Mutations at the interface of a nanobody with molybdenum cofactor biosynthesis protein B

The starting design was a 119-residue nanobody (VHH) that sat with all three CDR loops against a largely helical surface of its target, bacterial molybdenum cofactor biosynthesis protein B. All structures and outcomes described here were computed from models of the binding interface, not measured.

Target sequence: MIRTAIVTLSDKGSKGEREDKSGEIIRTMLQQINTSIVAYEIIPDEKDLIIKKLREFSKLSDLIITTGGTGVGPRDITPEATRAVIEKELPGFGEAMRMEGMKHTPRAMGSRAVAGIYRQTLIINLPGSPKGVAENLSVVLPVIPHTINLIKGTVTDCAKDREQHPHR

Starting design: EVQLVESGGGLVQPGGSLRLSCAASGFIFEYNDMSWVRQAPGKGLEWIGRINVLGRTKYNPSLKSLVTISRDNSKNTLYLQMNSLRAEDTATYYCARTQYTPDYEMLIWGQGTTVTVSS

Residues were numbered sequentially along each chain, not by an antibody scheme. In CDR1, Ile28 and Tyr31 lay against target Thr28, with Tyr31 also reaching Ile25. Binder Tyr31, Asp33 and Tyr100 each hydrogen-bonded through their backbones to target Gln32. In CDR2, Leu54 rested on target Glu100, Glu135 and Ser138, and Arg56 formed a salt bridge with that same Glu100. CDR3 also met target Gln31, Ile33, Asn34, Leu141 and Pro142, while the framework touched the target's C-terminal tail. Each design was made from, and compared with, the best one so far, termed the reference.

1. Computationally, the binder carrying P102R+M106I bound less well than the starting design. In CDR3, Pro102 had made no steady contact, whereas Arg102 lay against target Asn149 and formed a backbone hydrogen bond to His146. Binder position 106 made no lasting contact in either form. The pose shifted, and although some contacts appeared elsewhere, CDR3 lost its packing on target Ile33, Asn34 and Leu141, which may have outweighed the gains.

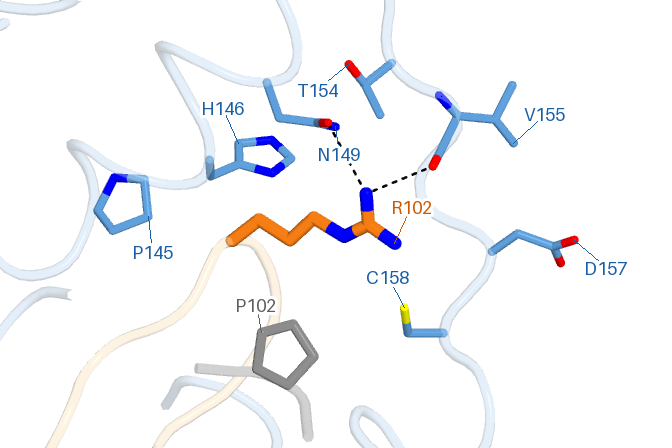
P102R near target Pro145, His146 and Asn149, with the old binder laid onto the new pose (old side chain gray, new one orange, target residues blue). Only one of the repeated predictions is pictured each time, with dashes for its possible hydrogen bonds; the text goes by what most predictions agree on, which may be fewer bonds.

2. The predicted affinity of the R56K+T101I design decreased. Lys56 in CDR2 kept the salt bridge to target Glu100 and, like arginine, sat near the like-charged target Lys103. In CDR3, Thr101 had rested on target Ile33 and Asn34, but Ile101 only grazed Pro145 in a shifted pose. Binder Pro102 gained contact with target Pro145 and Asn149. The contacts pointed to position 101 as the likelier cost, though neither mutation was tested alone.

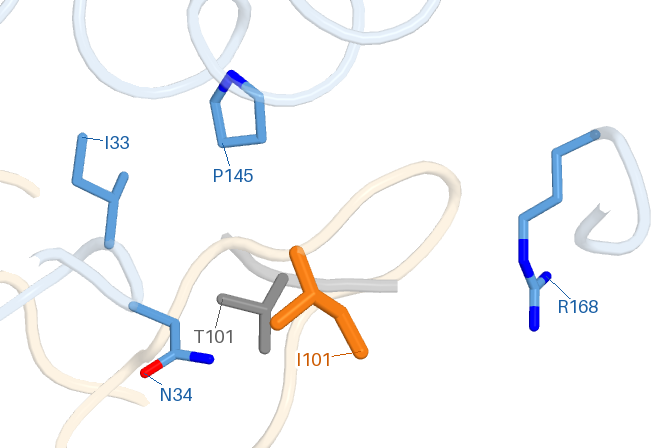
T101I with target Ile33, Asn34 and Pro145.

3. Were the binder to take on Y31I, the predicted result would be a large loss of binding. Tyr31 in CDR1 had covered target Ile25 and Thr28 while its backbone bonded to Gln32. The mutant could not be placed reliably on the target, perhaps because a shorter, branched side chain could not replace a flat ring lying along the helix.

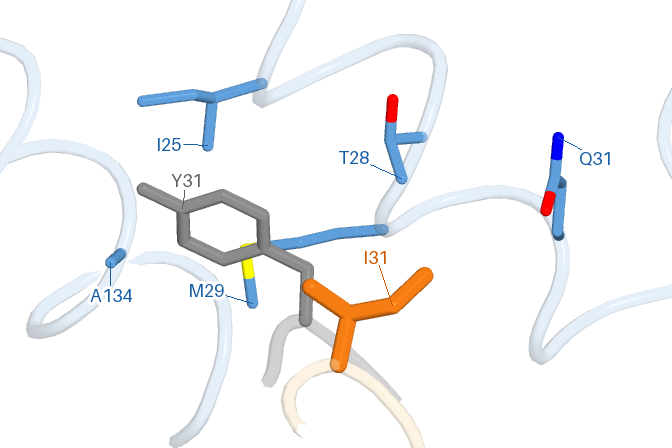
Y31I with target Ile25, Thr28 and Met29.

4. Following D33T, the target was predicted to be bound worse than by the reference. Thr33 in CDR1 retained the backbone hydrogen bond to target Gln32 and replaced the aspartate's packing with a side-chain hydrogen bond. The pose moved, however, taking binder Thr101 off target Ile33 and Asn34 and bringing binder Pro102 onto target Pro145 and Asn149.

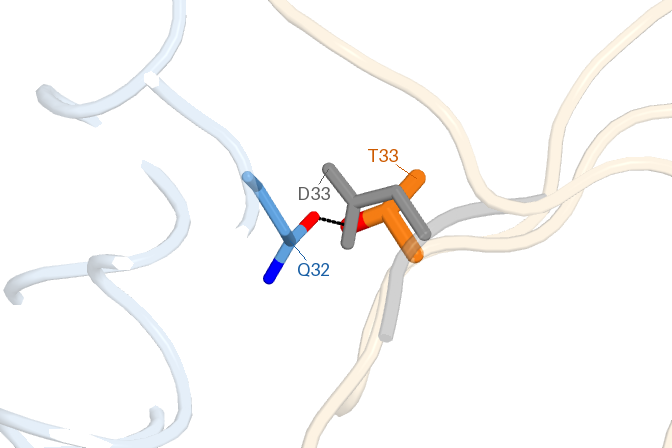
D33T with target Gln32.

5. When D33S was modeled, the stability of the complex was essentially unaffected, and the starting design remained the reference. Ser33 bonded to target Gln32 as threonine had, but the pose held. Binder Arg97 gained a hydrogen bond to target Gln31, while binder Thr101 lost target Ile33. The charge at binder position 33 thus appeared dispensable, and threonine's extra methyl group may have been its handicap.

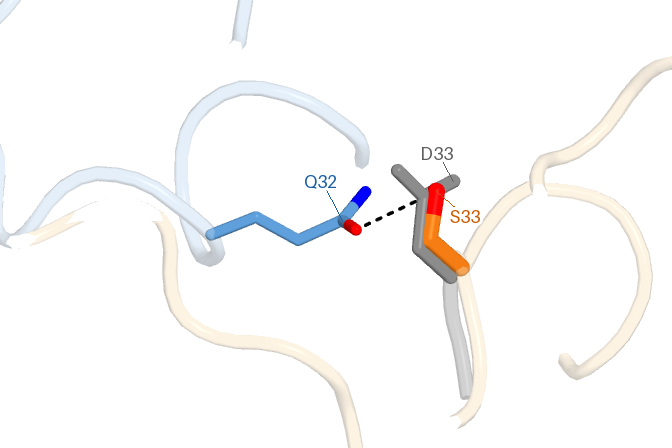
D33S with target Gln32.

6. Computationally, the binder carrying V53I bound more favorably than the reference. Val53 in CDR2 had only brushed target Met29, Ala134 and Ser138, whereas Ile53 packed against them. The added carbon probably filled a small, partly nonpolar gap between helices. This design became the reference.

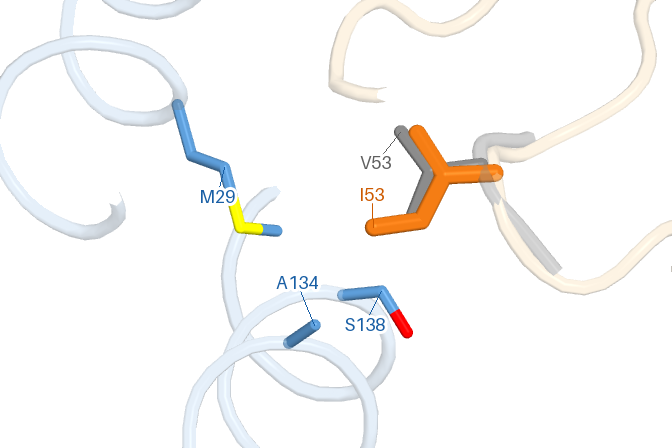
V53I with target Met29, Ala134 and Ser138.

7. The predicted affinity of the Y100V design fell sharply. Tyr100 in CDR3 had paired backbone to backbone with target Gln32 and lain against Leu141 and Pro142. No dependable pose emerged with valine. Since valine offers the same backbone groups, the result suggested that the large ring was needed to seat the loop.

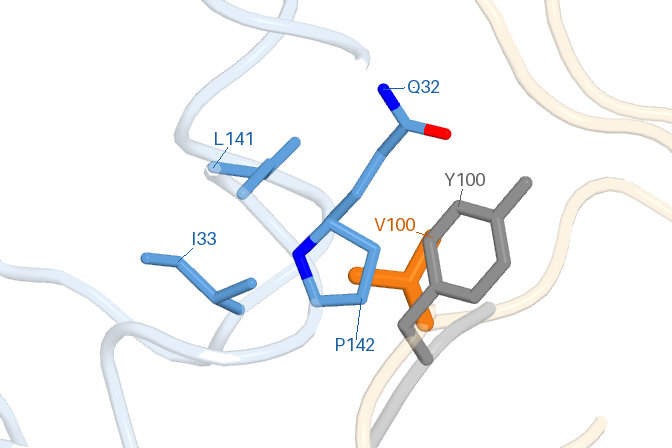
Y100V with target Gln32, Leu141 and Pro142.

8. Were the binder to take on T98I+Q99K, the predicted result would be improved binding. At the start of CDR3, position 98 only skimmed target Gln32 before and after. Lys99 still packed on Gln32 but lacked the glutamine's hydrogen bond to the backbone of target Gln31. The pose shifted, bringing binder Tyr31 onto target Met29 and binder Pro102 onto target Pro145, with a backbone hydrogen bond to His146. In exchange, binder Asp33 and Tyr100 lost packing on target Gln32 and Leu141, respectively, and binder Thr101 lost a hydrogen bond to target Ile33. The benefit seemed to lie in this reseating and could not be assigned to either mutation. Both were carried into the new reference.

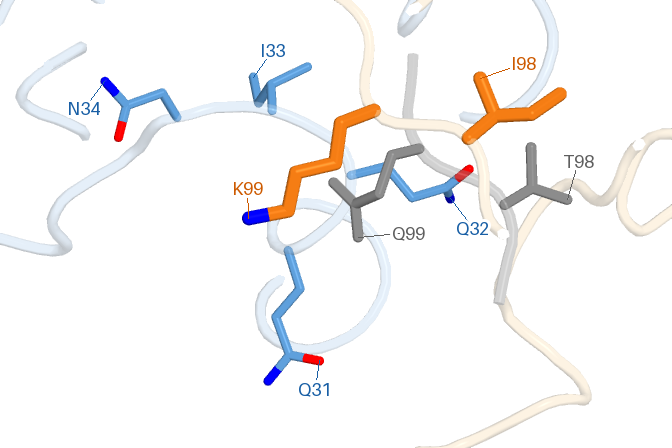
T98I+Q99K with target Gln31, Gln32, Ile33 and Asn34.

9. Following P102D+Y104G, the target was predicted to be bound about as well as by the reference, which was retained. In CDR3, Asp102 kept the proline's packing on target Pro145 and Asn149 but lost the backbone hydrogen bond to His146. Gly104 made a backbone hydrogen bond to target His165, against which the tyrosine had rested. These changes may have roughly canceled.

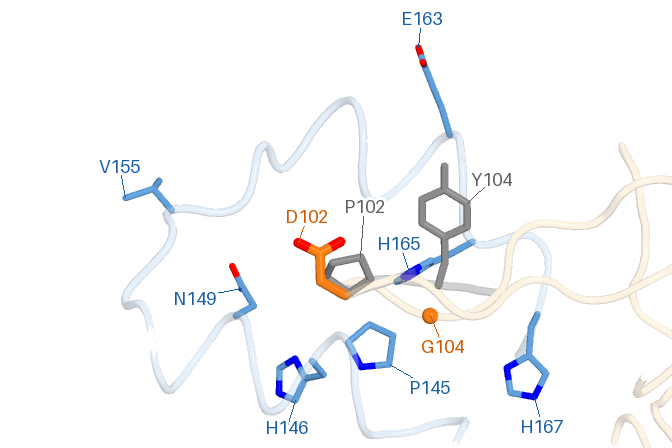
P102D+Y104G with target Pro145, His146, Asn149 and His165.

10. When L54S+Y104T was modeled, the complex was strongly destabilized. Leu54 in CDR2 had spanned target Glu100, Glu135 and Ser138, but Ser54 scarcely reached Glu100 and His104 of the target, and the pose shifted. Binder position 104 moved from target His165 to His167. Because the preceding design had tolerated removal of Tyr104, loss of the leucine's bulk was the likelier cause.

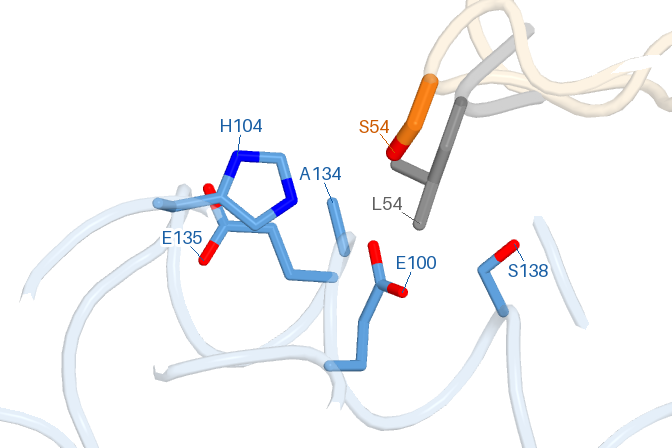
L54S with target Glu100, His104, Glu135 and Ser138.

11. Computationally, the binder carrying Y31H+R56H bound far less well than the reference. In a shifted pose, His31 kept contact with target Ile25, Met29 and Gln32, and hydrogen-bonded to Thr28 instead of packing on it. His56, shorter than arginine and mostly uncharged, lost the salt bridge to target Glu100. Either the smaller ring or the missing charge pair, or both, could have been responsible.

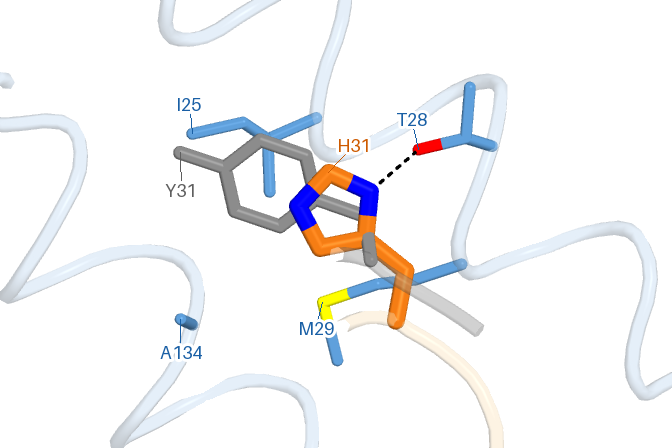
Y31H with target Ile25, Thr28 and Met29.

12. The predicted affinity of the Y31N design dropped steeply. The binder adopted a different pose, in which Asn31 left target Ile25, Thr28, Met29 and Gln32 and instead touched Ile37, hydrogen-bonding to its backbone. A small polar amide seemed unable to hold CDR1 on that largely nonpolar patch.

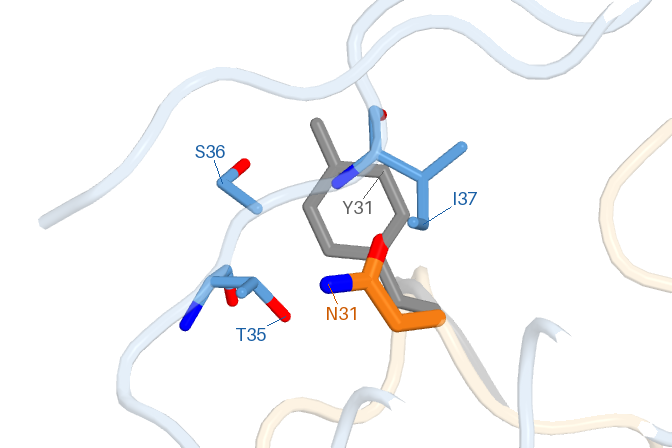
Y31N near target Thr35, Ser36 and Ile37, with the old binder laid onto the new pose.

13. Were the binder to take on L54K+D103W, the expected result would be a severe loss of binding. Leu54 had lain on target Glu100, Glu135 and Ser138, where a positive charge might seem welcome, and Asp103 in CDR3 had made no steady contact. The design gave no trustworthy pose, so contacts could not show which mutation did the damage.

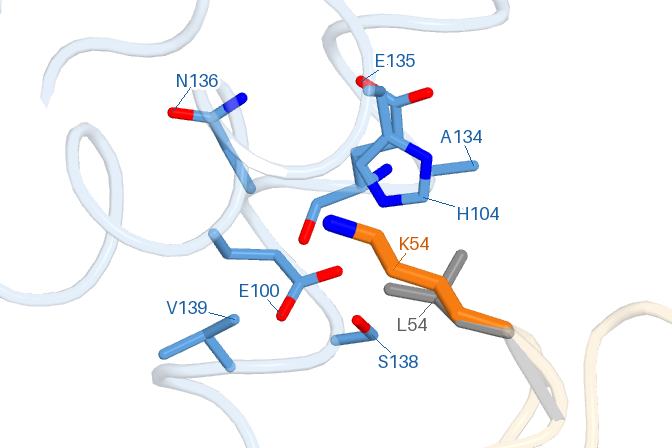
L54K near target Glu100, Glu135 and Ser138, with the variant laid onto the earlier design's pose.

14. Following N32T, the target was predicted to be bound better than by the reference. This CDR1 residue made only glancing contact with target Gln32, whether as asparagine or threonine. The pose shifted, and binder Asp33 regained its packing on Gln32. Direct contacts did not explain the gain, which may have come from a change in loop shape. This design became the reference.

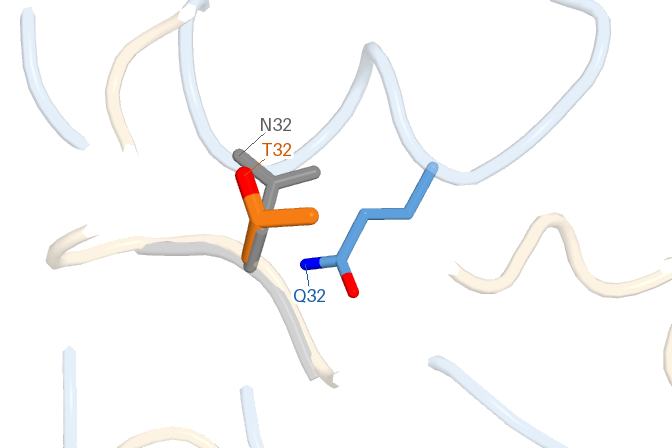
N32T with target Gln32.

15. When Y31W+L54V was modeled, the complex was destabilized. Trp31 kept target Ile25, Thr28 and the backbone bond to Gln32, but exchanged Met29 for Ala134. The shorter Val54 held only target Glu135, losing Glu100 and Ser138. Binder Tyr104 gained contact with target His165, apparently too little to compensate, and the effects of the two mutations could not be separated.

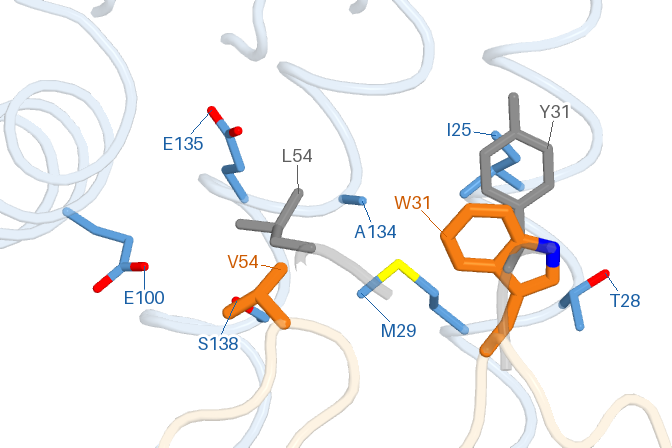
Y31W+L54V with target Ile25, Thr28, Met29, Glu100, Ala134, Glu135 and Ser138.

16. Computationally, the binder carrying Y31V bound much less favorably than the reference. Val31 preserved contact with target Thr28 and Met29 and the backbone bond to Gln32, but no longer reached Ile25, and the pose shifted. Together with Y31I, this suggested that hydrophobicity was insufficient without the ring's length and breadth.

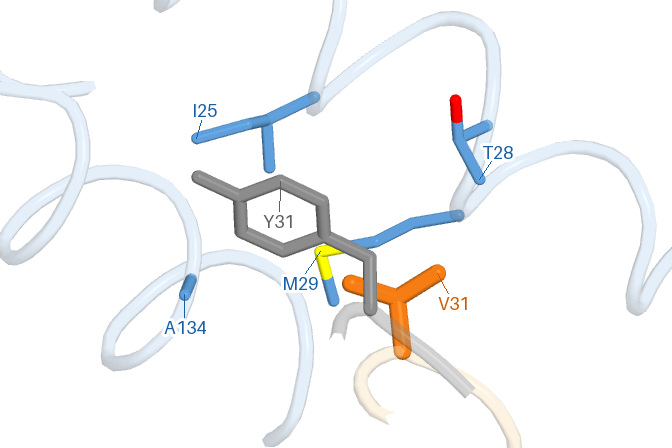
Y31V with target Ile25, Thr28 and Met29.

17. The predicted affinity of the Y100G design decreased greatly. Gly100 lost both the packing on target Pro142 and the backbone pairing with Gln32, leaving only faint contact from Gln31 to Asn34. As the pose moved, binder Tyr31, Lys99 and Pro102 lost their contacts with target Met29, Gln32 and His146, respectively. The tyrosine therefore appeared to support the interface well beyond its own position.

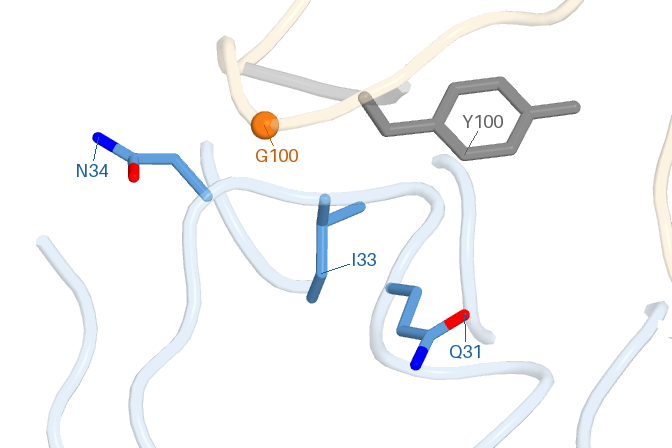
Y100G near target Gln31, Ile33 and Asn34, with the old binder laid onto the new pose.

The best design overall was design 14, which carried N32T+V53I+T98I+Q99K. It was predicted to bind far better than the starting design, and its interface was modeled with confidence.

Final design: EVQLVESGGGLVQPGGSLRLSCAASGFIFEYTDMSWVRQAPGKGLEWIGRINILGRTKYNPSLKSLVTISRDNSKNTLYLQMNSLRAEDTATYYCARIKYTPDYEMLIWGQGTTVTVSS

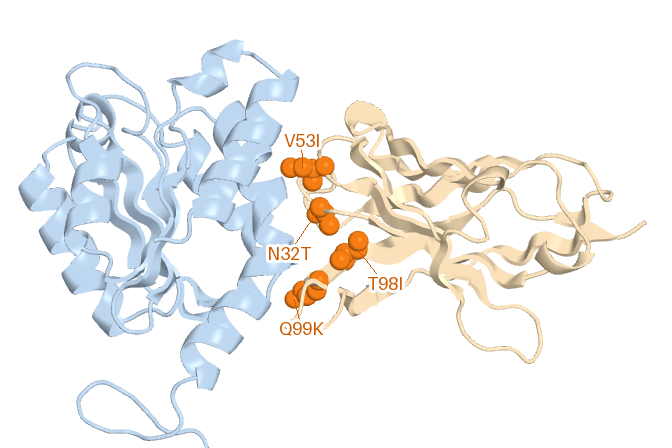
The final complex, with the target pale blue, the binder pale orange and the side chains that differ from the start shown as orange spheres.

Against this target, the predictions favored a binder anchored by two tyrosines: Tyr31 across target Ile25, Thr28 and Met29, and Tyr100 against target Pro142. Their backbones, with that of binder residue 33, hydrogen-bonded to target Gln32; aspartate and serine served about equally at binder position 33, and threonine less well. In CDR2, they favored sizable aliphatic side chains, with Ile53 reaching target Met29, Ala134 and Ser138 and Leu54 covering target Glu100, Glu135 and Ser138, alongside a positive Arg56 paired with Glu100. Binder Thr32 and the Ile98 and Lys99 pair seemed to help indirectly, the pair by a reseating that set Pro102 against target Pro145 and His146. Binder positions 102 and 104 tolerated some change. The predictions disfavored replacing either anchoring tyrosine, particularly with a small or branched residue. They also disfavored designs that shortened or charged Leu54 or replaced Arg56, although those mutations were only ever tested alongside others.